A tyrosine on a helix of the YlbF family regulator from Bacillota marks the site considered here, with a run of glutamates on one side of it and a proline and an isoleucine on the other. The binder is an antibody Fv, whose heavy chain (HC) and light chain (LC) are each numbered sequentially. All structures and outcomes come from calculations on the interface, and none from experiment.

Target sequence: MKQLNHSLDYAKKINDYLLNLEVIKEYQKYEKIIHQDNKIIELEAKIKAYQKKIVNQKANQDENVVETIEEYQKIKNDFENHPIVVNYLYLKEEVDEILQSITSYINGQLLK

Starting Fv: VH: EVTLKESGPALVKPTQTLTLTCTFSGFSLSRRPIGVGWIRQPPGKALEWLANIWSTDNKYYNPSLKNRLTISKDTSKNQVVLTMTNMDPVDTATYYCARIIYKGFDVWGQGTMVTVSS VL: DIQMTQSPSSLSASVGDRVTITCLASEDITRMLAWYQQKPGKAPKLLIYAADTLKSGVPSRFSGSGSGTDYTLTISSLQPEDFATYYCQQYGTNLLTFGGGTKVEIK

Structure prediction before any mutation:
Amino acid sequence: MKQLNHSLDYAKKINDYLLNLEVIKEYQKYEKIIHQDNKIIELEAKIKAYQKKIVNQKANQDENVVETIEEYQKIKNDFENHPIVVNYLYLKEEVDEILQSITSYINGQLLK
Amino acid sequence: EVTLKESGPALVKPTQTLTLTCTFSGFSLSRRPIGVGWIRQPPGKALEWLANIWSTDNKYYNPSLKNRLTISKDTSKNQVVLTMTNMDPVDTATYYCARIIYKGFDVWGQGTMVTVSS
Amino acid sequence: DIQMTQSPSSLSASVGDRVTITCLASEDITRMLAWYQQKPGKAPKLLIYAADTLKSGVPSRFSGSGSGTDYTLTISSLQPEDFATYYCQQYGTNLLTFGGGTKVEIK
């Protein structure tokens, strides 16, 4: 139990450091914005509805699936190219790289 | 370090087509949602956005100039090319390329002056 | 597309003055607004993005504020190196728009 509590203390210190990084602060702003923007929420709902429709049409061998896929691709493109989404994805990739570098360093030290 | 540099002719005759190349280093348009844009500024006047191209190859143009502009990229050469048709003396300006990310246009080239006259 | 109306078009001020520049968007731009400084013969430099976030290395006398359609750049105590032209620019849509610029001159 004491070793687990000490490990959690150091995990908290790493988290406190990360939360002060500019890129992580910007990521958190966009994470909040992307979940609150009505236009983005609507596009996500449409994407999910089209995905479900396509799965169902394929299962039923519905000939209209090609048209549905074309409509889906247009909506998916609108979502992926929205300025908020573009910025969110850029920041997410930067954050993922930071997290990967920390994980890789720790794993490298453990295997020595 | 991120840098961008514009190249192209300094003088163009009316009705000719302008081709400008932006050569950049320190980033790539191959994977990340990063973009490069073109902005111009006539002498003594305001900045005017012309076009953007994104790493996804999505392209956006100033609506008032849409019929005259074409933007493209060569990811392997780290280049973006802008073509503007039917040049007129009112198009005389300094032309900039700049990187766009979540911070807006965060790094700019030095600009290249293009004069359109007979 | 979104029109950006920047005011004033020019102003004269003394070192130490508080300077305020406004930018009005024709539609809500979700605080996706940048401010640039440009000195004669030079490319613009990014000062502020996301309406209120200073780019690294920008002096704290610069601040941005606003939401929706109304945005403001403030210089709390004008310095000699701040005499320049300032531009706002929205990036809340994929069709980008600059304001008309504000020239800040020595009184």

Initially, HC Arg32, Pro33, Ile34, Ile101 and Tyr102 gather around target Tyr90, while LC Met32 and Asn94 rest against target Pro83. Each candidate is made from, and compared with, the best design so far, the incumbent.

LC T30S, in CDR-L1, gives higher predicted affinity and becomes the incumbent. The threonine only grazes target Ile33, Asp37 and Ile84, whereas serine hydrogen-bonds to Asp37, perhaps because its hydroxyl turns more freely without the neighbouring methyl. The gain comes although HC Arg32 loses its salt bridge to target Glu93.

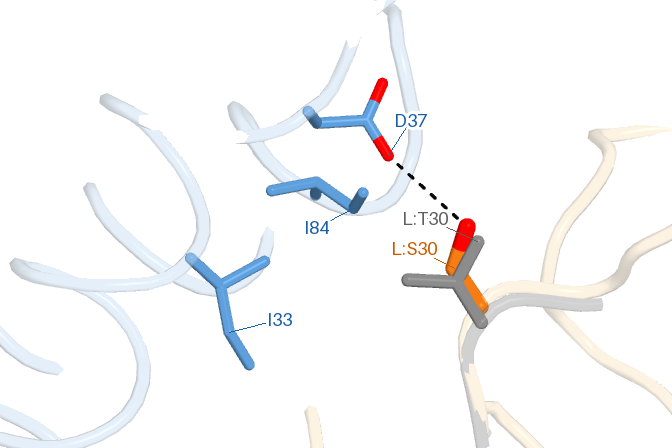
LC T30S, with the old side chain in gray, the new in orange, and target Ile33, Asp37 and Ile84 in blue. Each close-up shows one of several predicted models, with close polar atoms joined by dashes; the text goes by what most predictions agree on, which may be fewer bonds.

LC M32I, in the same loop, is disfavored by the calculation and is dropped. Both side chains lie against target Tyr30, but HC Lys103 loses a salt bridge to target Glu22. Branched isoleucine may adapt to this surface less well than flexible methionine.

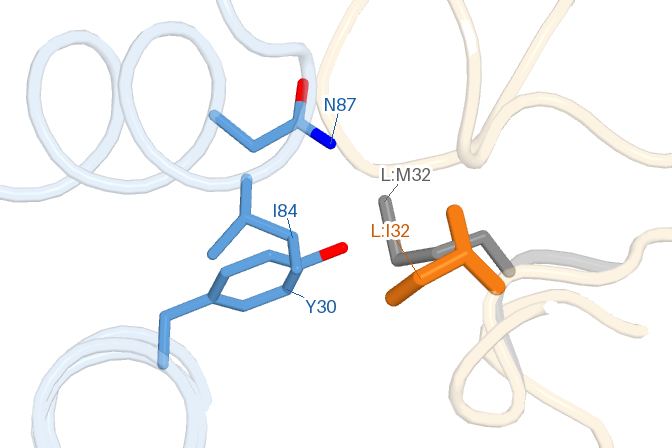
LC M32I beside target Tyr30, Ile84 and Asn87.

With HC I101M, in CDR-H3, computed binding is essentially unchanged, and the incumbent stands. Either hydrophobic residue covers target Tyr90. HC Pro33 parts from target Leu89 and LC Tyr49 loses its hydrogen bond to target Glu22, at no evident net cost.

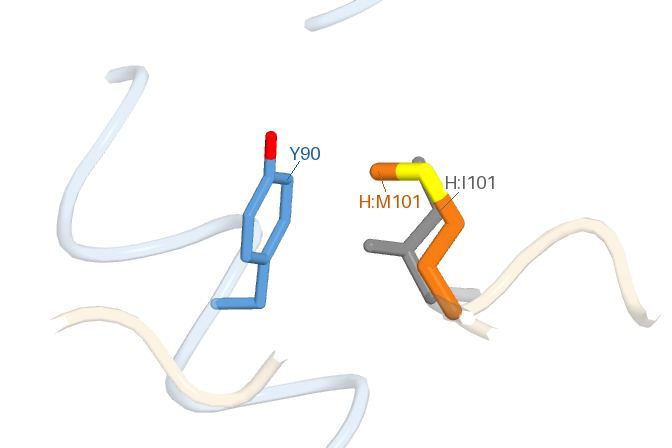
HC I101M beside target Tyr90.

HC Y60S, in CDR-H2, underperforms severely in silico and is discarded. The tyrosine has only marginal contact with target Asn81, yet the serine variant cannot be placed reliably on the target. That contact does not explain the loss; the ring may instead support the antibody's own structure.

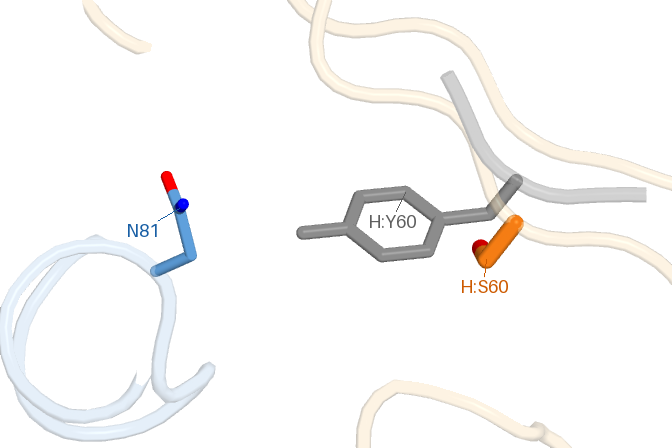
HC Y60S near target Asn81.

Predicted affinity is also far lower for HC R32W, in CDR-H1, so arginine stays. It lies along target Tyr90 and Glu94 and forms salt bridges with Glu94 and Glu97, while tryptophan yields no dependable model of the complex. A bulky, uncharged ring may be hard to accommodate beside this acidic stretch.

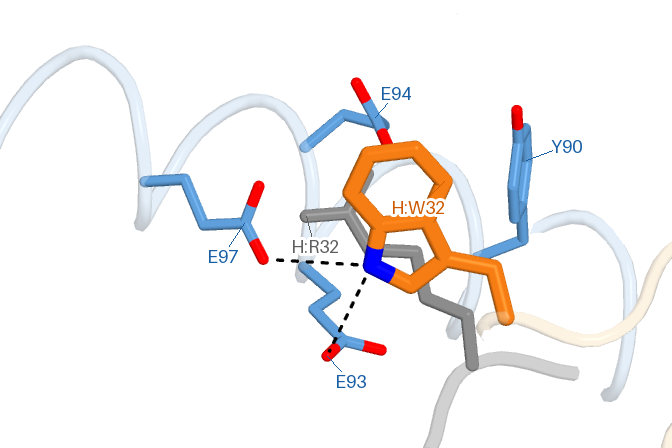
HC R32W with target Tyr90, Glu93, Glu94 and Glu97.

LC G92Y, in CDR-L3, is predicted to stabilize the complex and is carried forward. Glycine scarcely reaches target Pro83. Tyrosine settles against target Asp37, His82 and Ile84 and hydrogen-bonds to Asp37, apparently filling unused space with a ring whose polar tip suits the carboxylate.

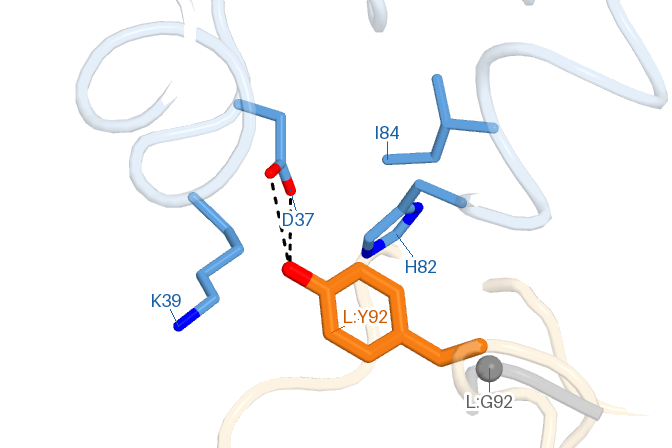
LC G92Y among target Asp37, Lys39, His82 and Ile84.

Computed binding goes down with HC Y102R, in CDR-H3, and tyrosine is retained. Arginine preserves the packing against target Glu26, Asn87, Tyr90 and Leu91 and adds a salt bridge to Glu26, but HC Ile34 comes away from target Tyr90. The charge pair seemingly cannot make up for the fit of a flat ring.

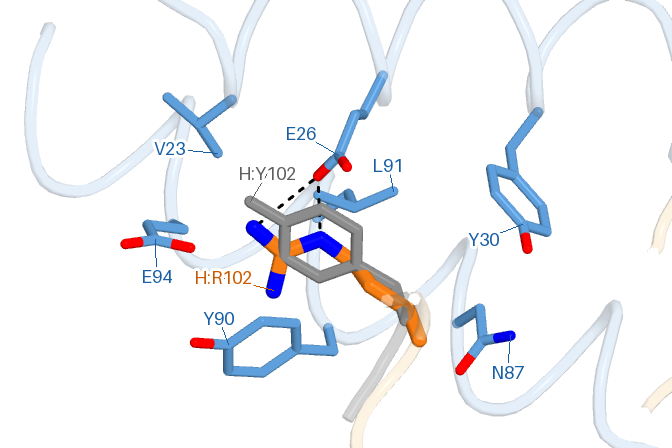
HC Y102R with target Glu26, Asn87, Tyr90 and Leu91.

LC M32Y is strongly disfavored by the calculation and is not kept. Methionine now touches target Tyr30, Pro83 and Ile84; tyrosine trades Pro83 for Ile33 and Asn87. Elsewhere, HC Tyr102 and LC Ala50 gain contact with target Tyr30, the LC Tyr49 hydrogen bond moves from target Glu22 to Glu26, and HC Ile34 leaves target Tyr90. Such scattered changes suggest that the ring shifts the whole Fv into a poorer fit.

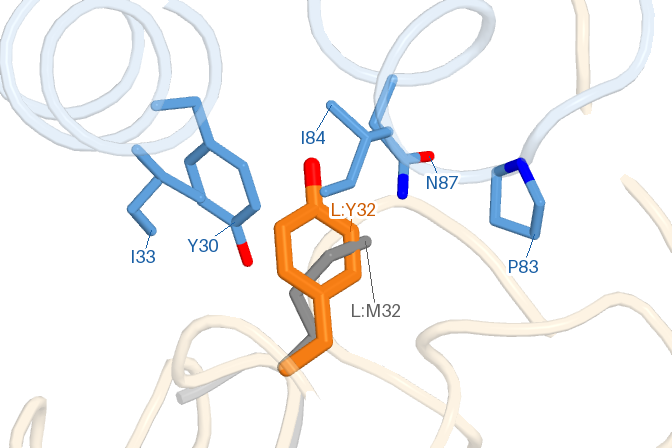
LC M32Y among target Tyr30, Ile33, Pro83, Ile84 and Asn87.

HC P33G, in CDR-H1, outperforms the incumbent in silico and replaces it. Glycine gives up most of proline's packing against target Val86 and Tyr90. In exchange, HC Arg31 comes to lie on target Tyr90 and Glu94 and hydrogen-bonds to the Tyr90 backbone. Removing proline's constraint probably lets the loop rearrange, so that the benefit arises at a neighbouring residue.

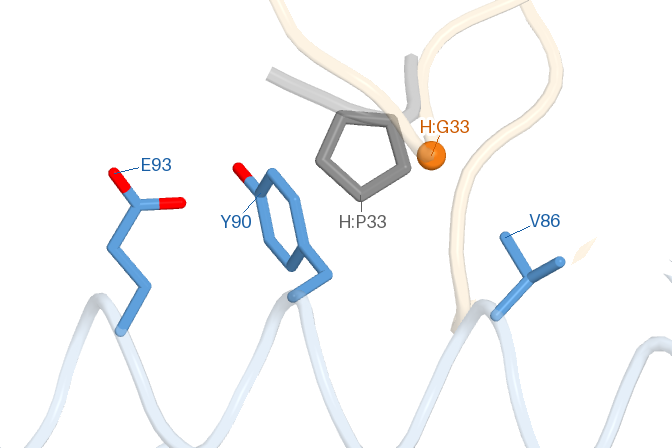
HC P33G beside target Val86, Tyr90 and Glu93.

LC Y92F has lower predicted affinity, and tyrosine stays. Phenylalanine still meets target His82 and Ile84 but loses both the hydrogen bond and the packing with Asp37. Since the residues differ only by a hydroxyl, this comparison points to that group as part of tyrosine's advantage.

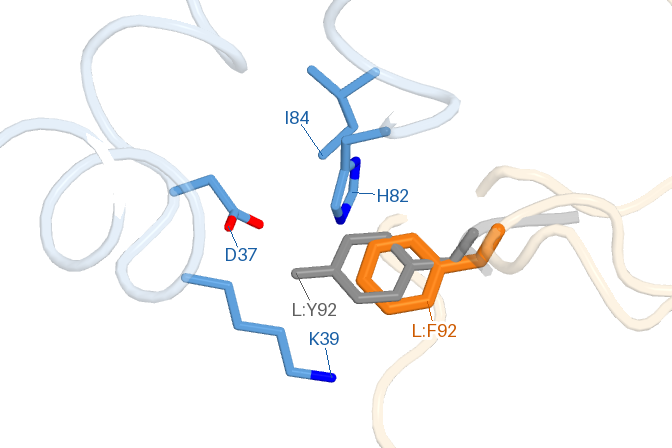
LC Y92F among target Asp37, Lys39, His82 and Ile84.

HC R32A leaves computed binding about level and is not adopted. In the present incumbent, this arginine has left the acidic stretch and hydrogen-bonds to target Asn81 and the backbone of Glu80. Alanine loses those bonds and merely brushes target Tyr90, which implies that they contribute little overall.

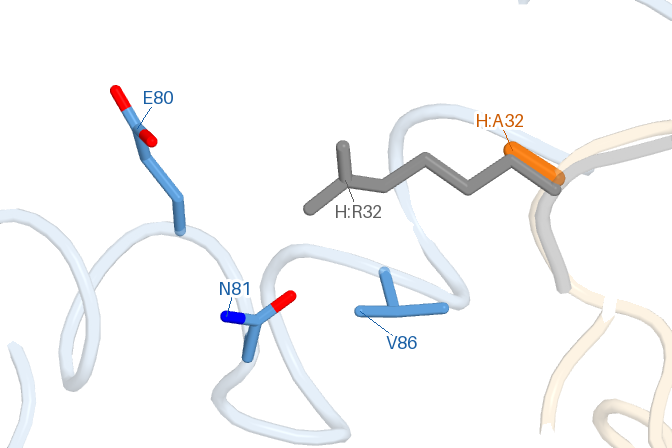
HC R32A near target Glu80, Asn81 and Val86.

Next door, HC R31K makes no appreciable difference to predicted affinity, so the incumbent holds. Arginine forms salt bridges with target Glu93, Glu94 and Glu97. Lysine keeps those to Glu94 and Glu97 and the packing on target Tyr90, though not the backbone hydrogen bond or the packing along the glutamates. A long, positively charged side chain appears sufficient.

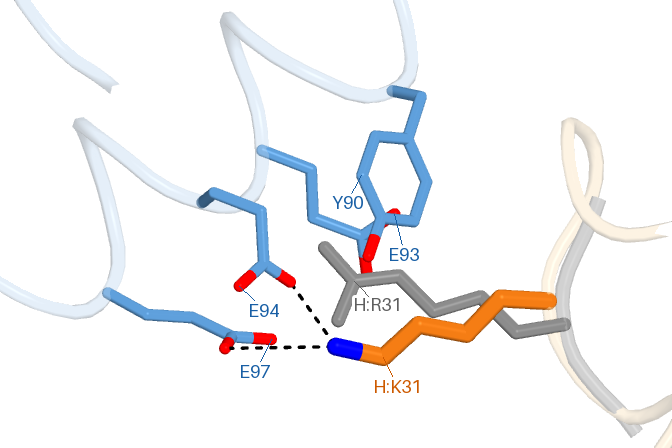
HC R31K with target Tyr90, Glu93, Glu94 and Glu97.

The calculation neither favors nor disfavors LC T53S, in CDR-L2, and threonine remains. Serine keeps the hydrogen bond to target Lys29 and adds another to Glu26, while HC Lys103 pairs with target Glu22. These polar gains may do little more than repay the cost of displacing water.

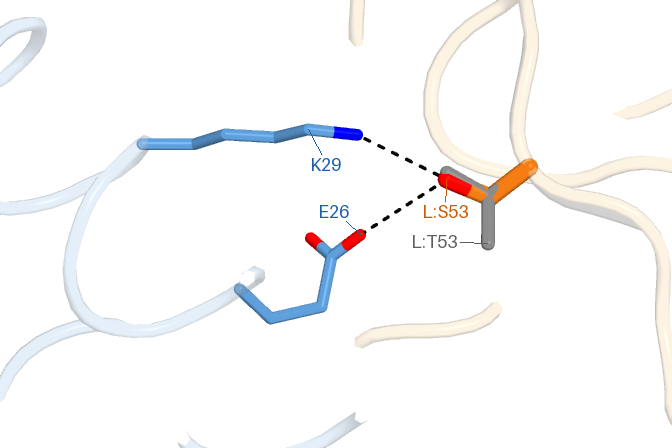
LC T53S beside target Glu26 and Lys29.

HC R32T performs on a par with the incumbent in silico and is set aside. Threonine forfeits the hydrogen bonds to target Glu80 and Asn81 and only skims Val86 and Tyr90. As with alanine, a small residue seems adequate once HC Arg31 engages the glutamates.

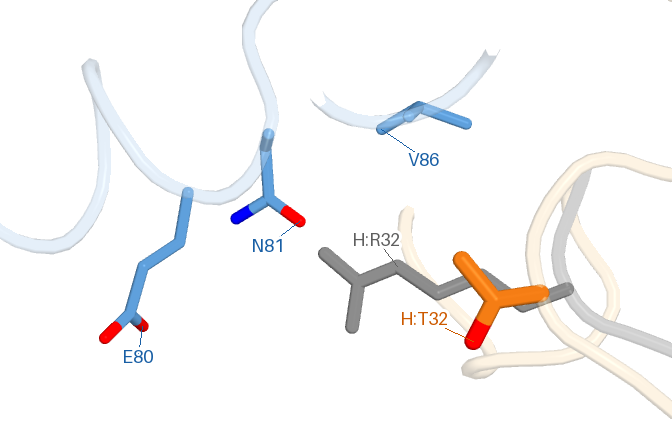
HC R32T near target Glu80, Asn81 and Val86.

LC N94L, in CDR-L3, is predicted to destabilize the complex and is rejected. Leucine maintains contact with target Pro83 but cannot reproduce the amide's hydrogen bond to the backbone of target Asn81. HC Tyr102 also loses its bond to target Glu22, so asparagine may help to position the wider interface.

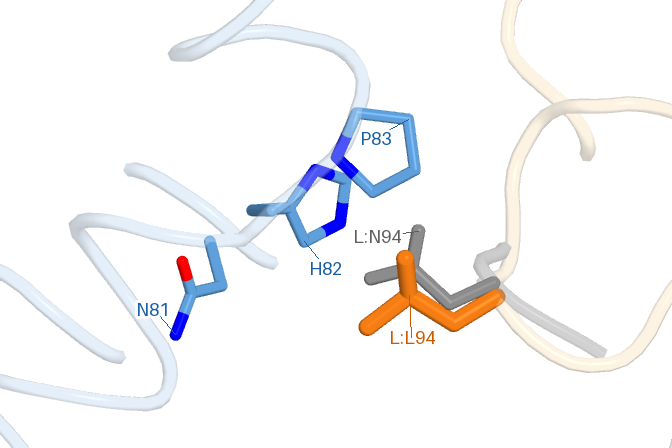
LC N94L with target Asn81, His82 and Pro83.

For HC N58R, in CDR-H2, predicted affinity is much the same, and the incumbent is unchanged. Arginine turns a glancing contact with target Asn81 into closer packing, and HC Lys103 gains a salt bridge to target Glu22. The added contacts bring no discernible advantage.

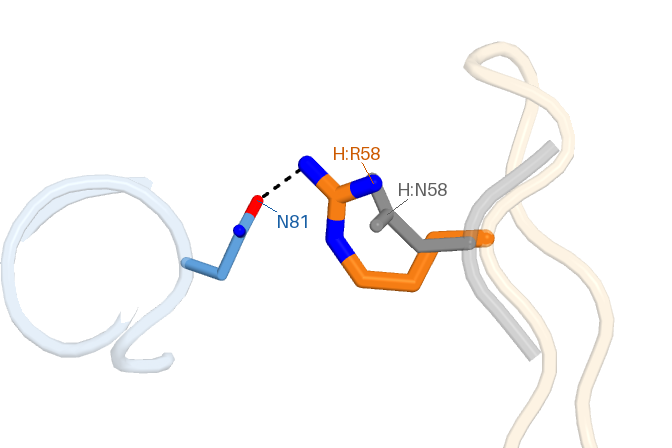
HC N58R beside target Asn81.

Computed binding goes down sharply with LC M32W, and methionine is kept. Tryptophan retains target Tyr30 and Ile84 but, like tyrosine, reaches Ile33 at the expense of Pro83. HC Arg31 loses its hydrogen bond to target Tyr90 and its packing on Glu94, and HC Tyr102 its bond to target Glu22. Bulk here again seems to unseat the heavy chain.

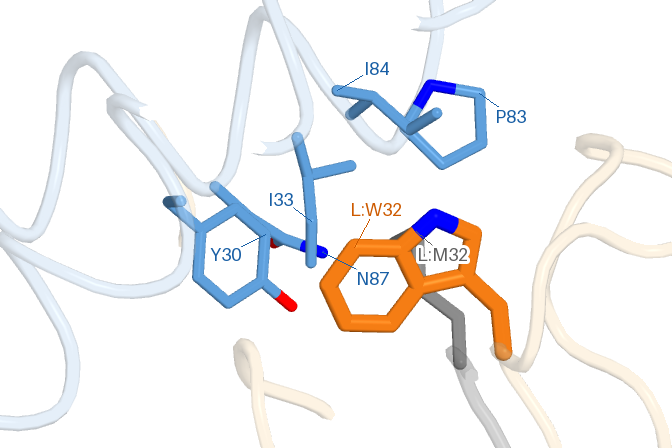
LC M32W among target Tyr30, Ile33, Pro83, Ile84 and Asn87.

HC Y102M gives far lower predicted affinity and is discarded. Methionine still lies against target Asn87, Tyr90 and Leu91, but lacks tyrosine's contact with Glu26 and hydrogen bond to Glu22. HC Arg31 also loses its salt bridge to target Glu97, and HC Ile34 its contact with target Tyr90. Tyrosine plausibly serves as a rigid bridge between the two helical segments.

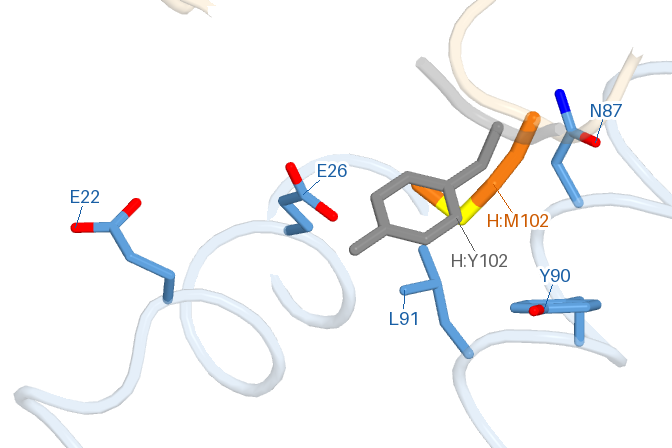
HC Y102M with target Glu22, Glu26, Asn87, Tyr90 and Leu91.

The best design overall carries LC T30S + LC G92Y + HC P33G. Its predicted affinity is far higher than that of the starting Fv, and its interface is modelled with confidence.

Final Fv: VH: EVTLKESGPALVKPTQTLTLTCTFSGFSLSRRGIGVGWIRQPPGKALEWLANIWSTDNKYYNPSLKNRLTISKDTSKNQVVLTMTNMDPVDTATYYCARIIYKGFDVWGQGTMVTVSS VL: DIQMTQSPSSLSASVGDRVTITCLASEDISRMLAWYQQKPGKAPKLLIYAADTLKSGVPSRFSGSGSGTDYTLTISSLQPEDFATYYCQQYYTNLLTFGGGTKVEIK

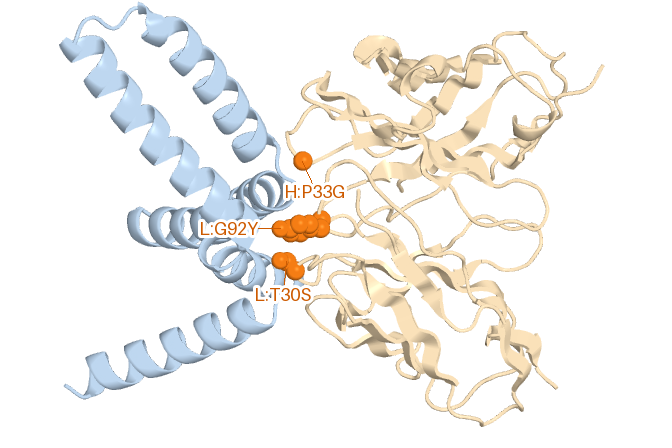
The whole final complex, with the target pale blue, the binder pale orange and the side chains that differ from the start as orange spheres.

Against this target, the predictions favor a binder that combines aromatic packing with well-placed polar groups. On the heavy chain, this means tyrosine at 102, spanning from target Glu22 and Glu26 to Tyr90 and Leu91, and arginine or lysine at 31, facing target Glu94 and Glu97. Glycine at HC 33 appears to make the latter contact possible. On the light chain, they favor serine at 30 and tyrosine at 92, offering hydroxyls to target Asp37, together with a pliable methionine at LC 32 and an asparagine at LC 94 for the backbone of target Asn81.

The substitutions tried at HC 58, HC 101 and LC 53 are tolerated, as are small residues at HC 32 alongside HC Gly33. The predictions argue against isoleucine or large aromatics at LC 32, tryptophan at HC 32, serine at HC 60, flexible replacements for HC Tyr102, and removal of the polar groups at LC 92 and 94. An extra hydrogen bond or salt bridge does not by itself ensure higher predicted affinity, particularly when established contacts are lost elsewhere.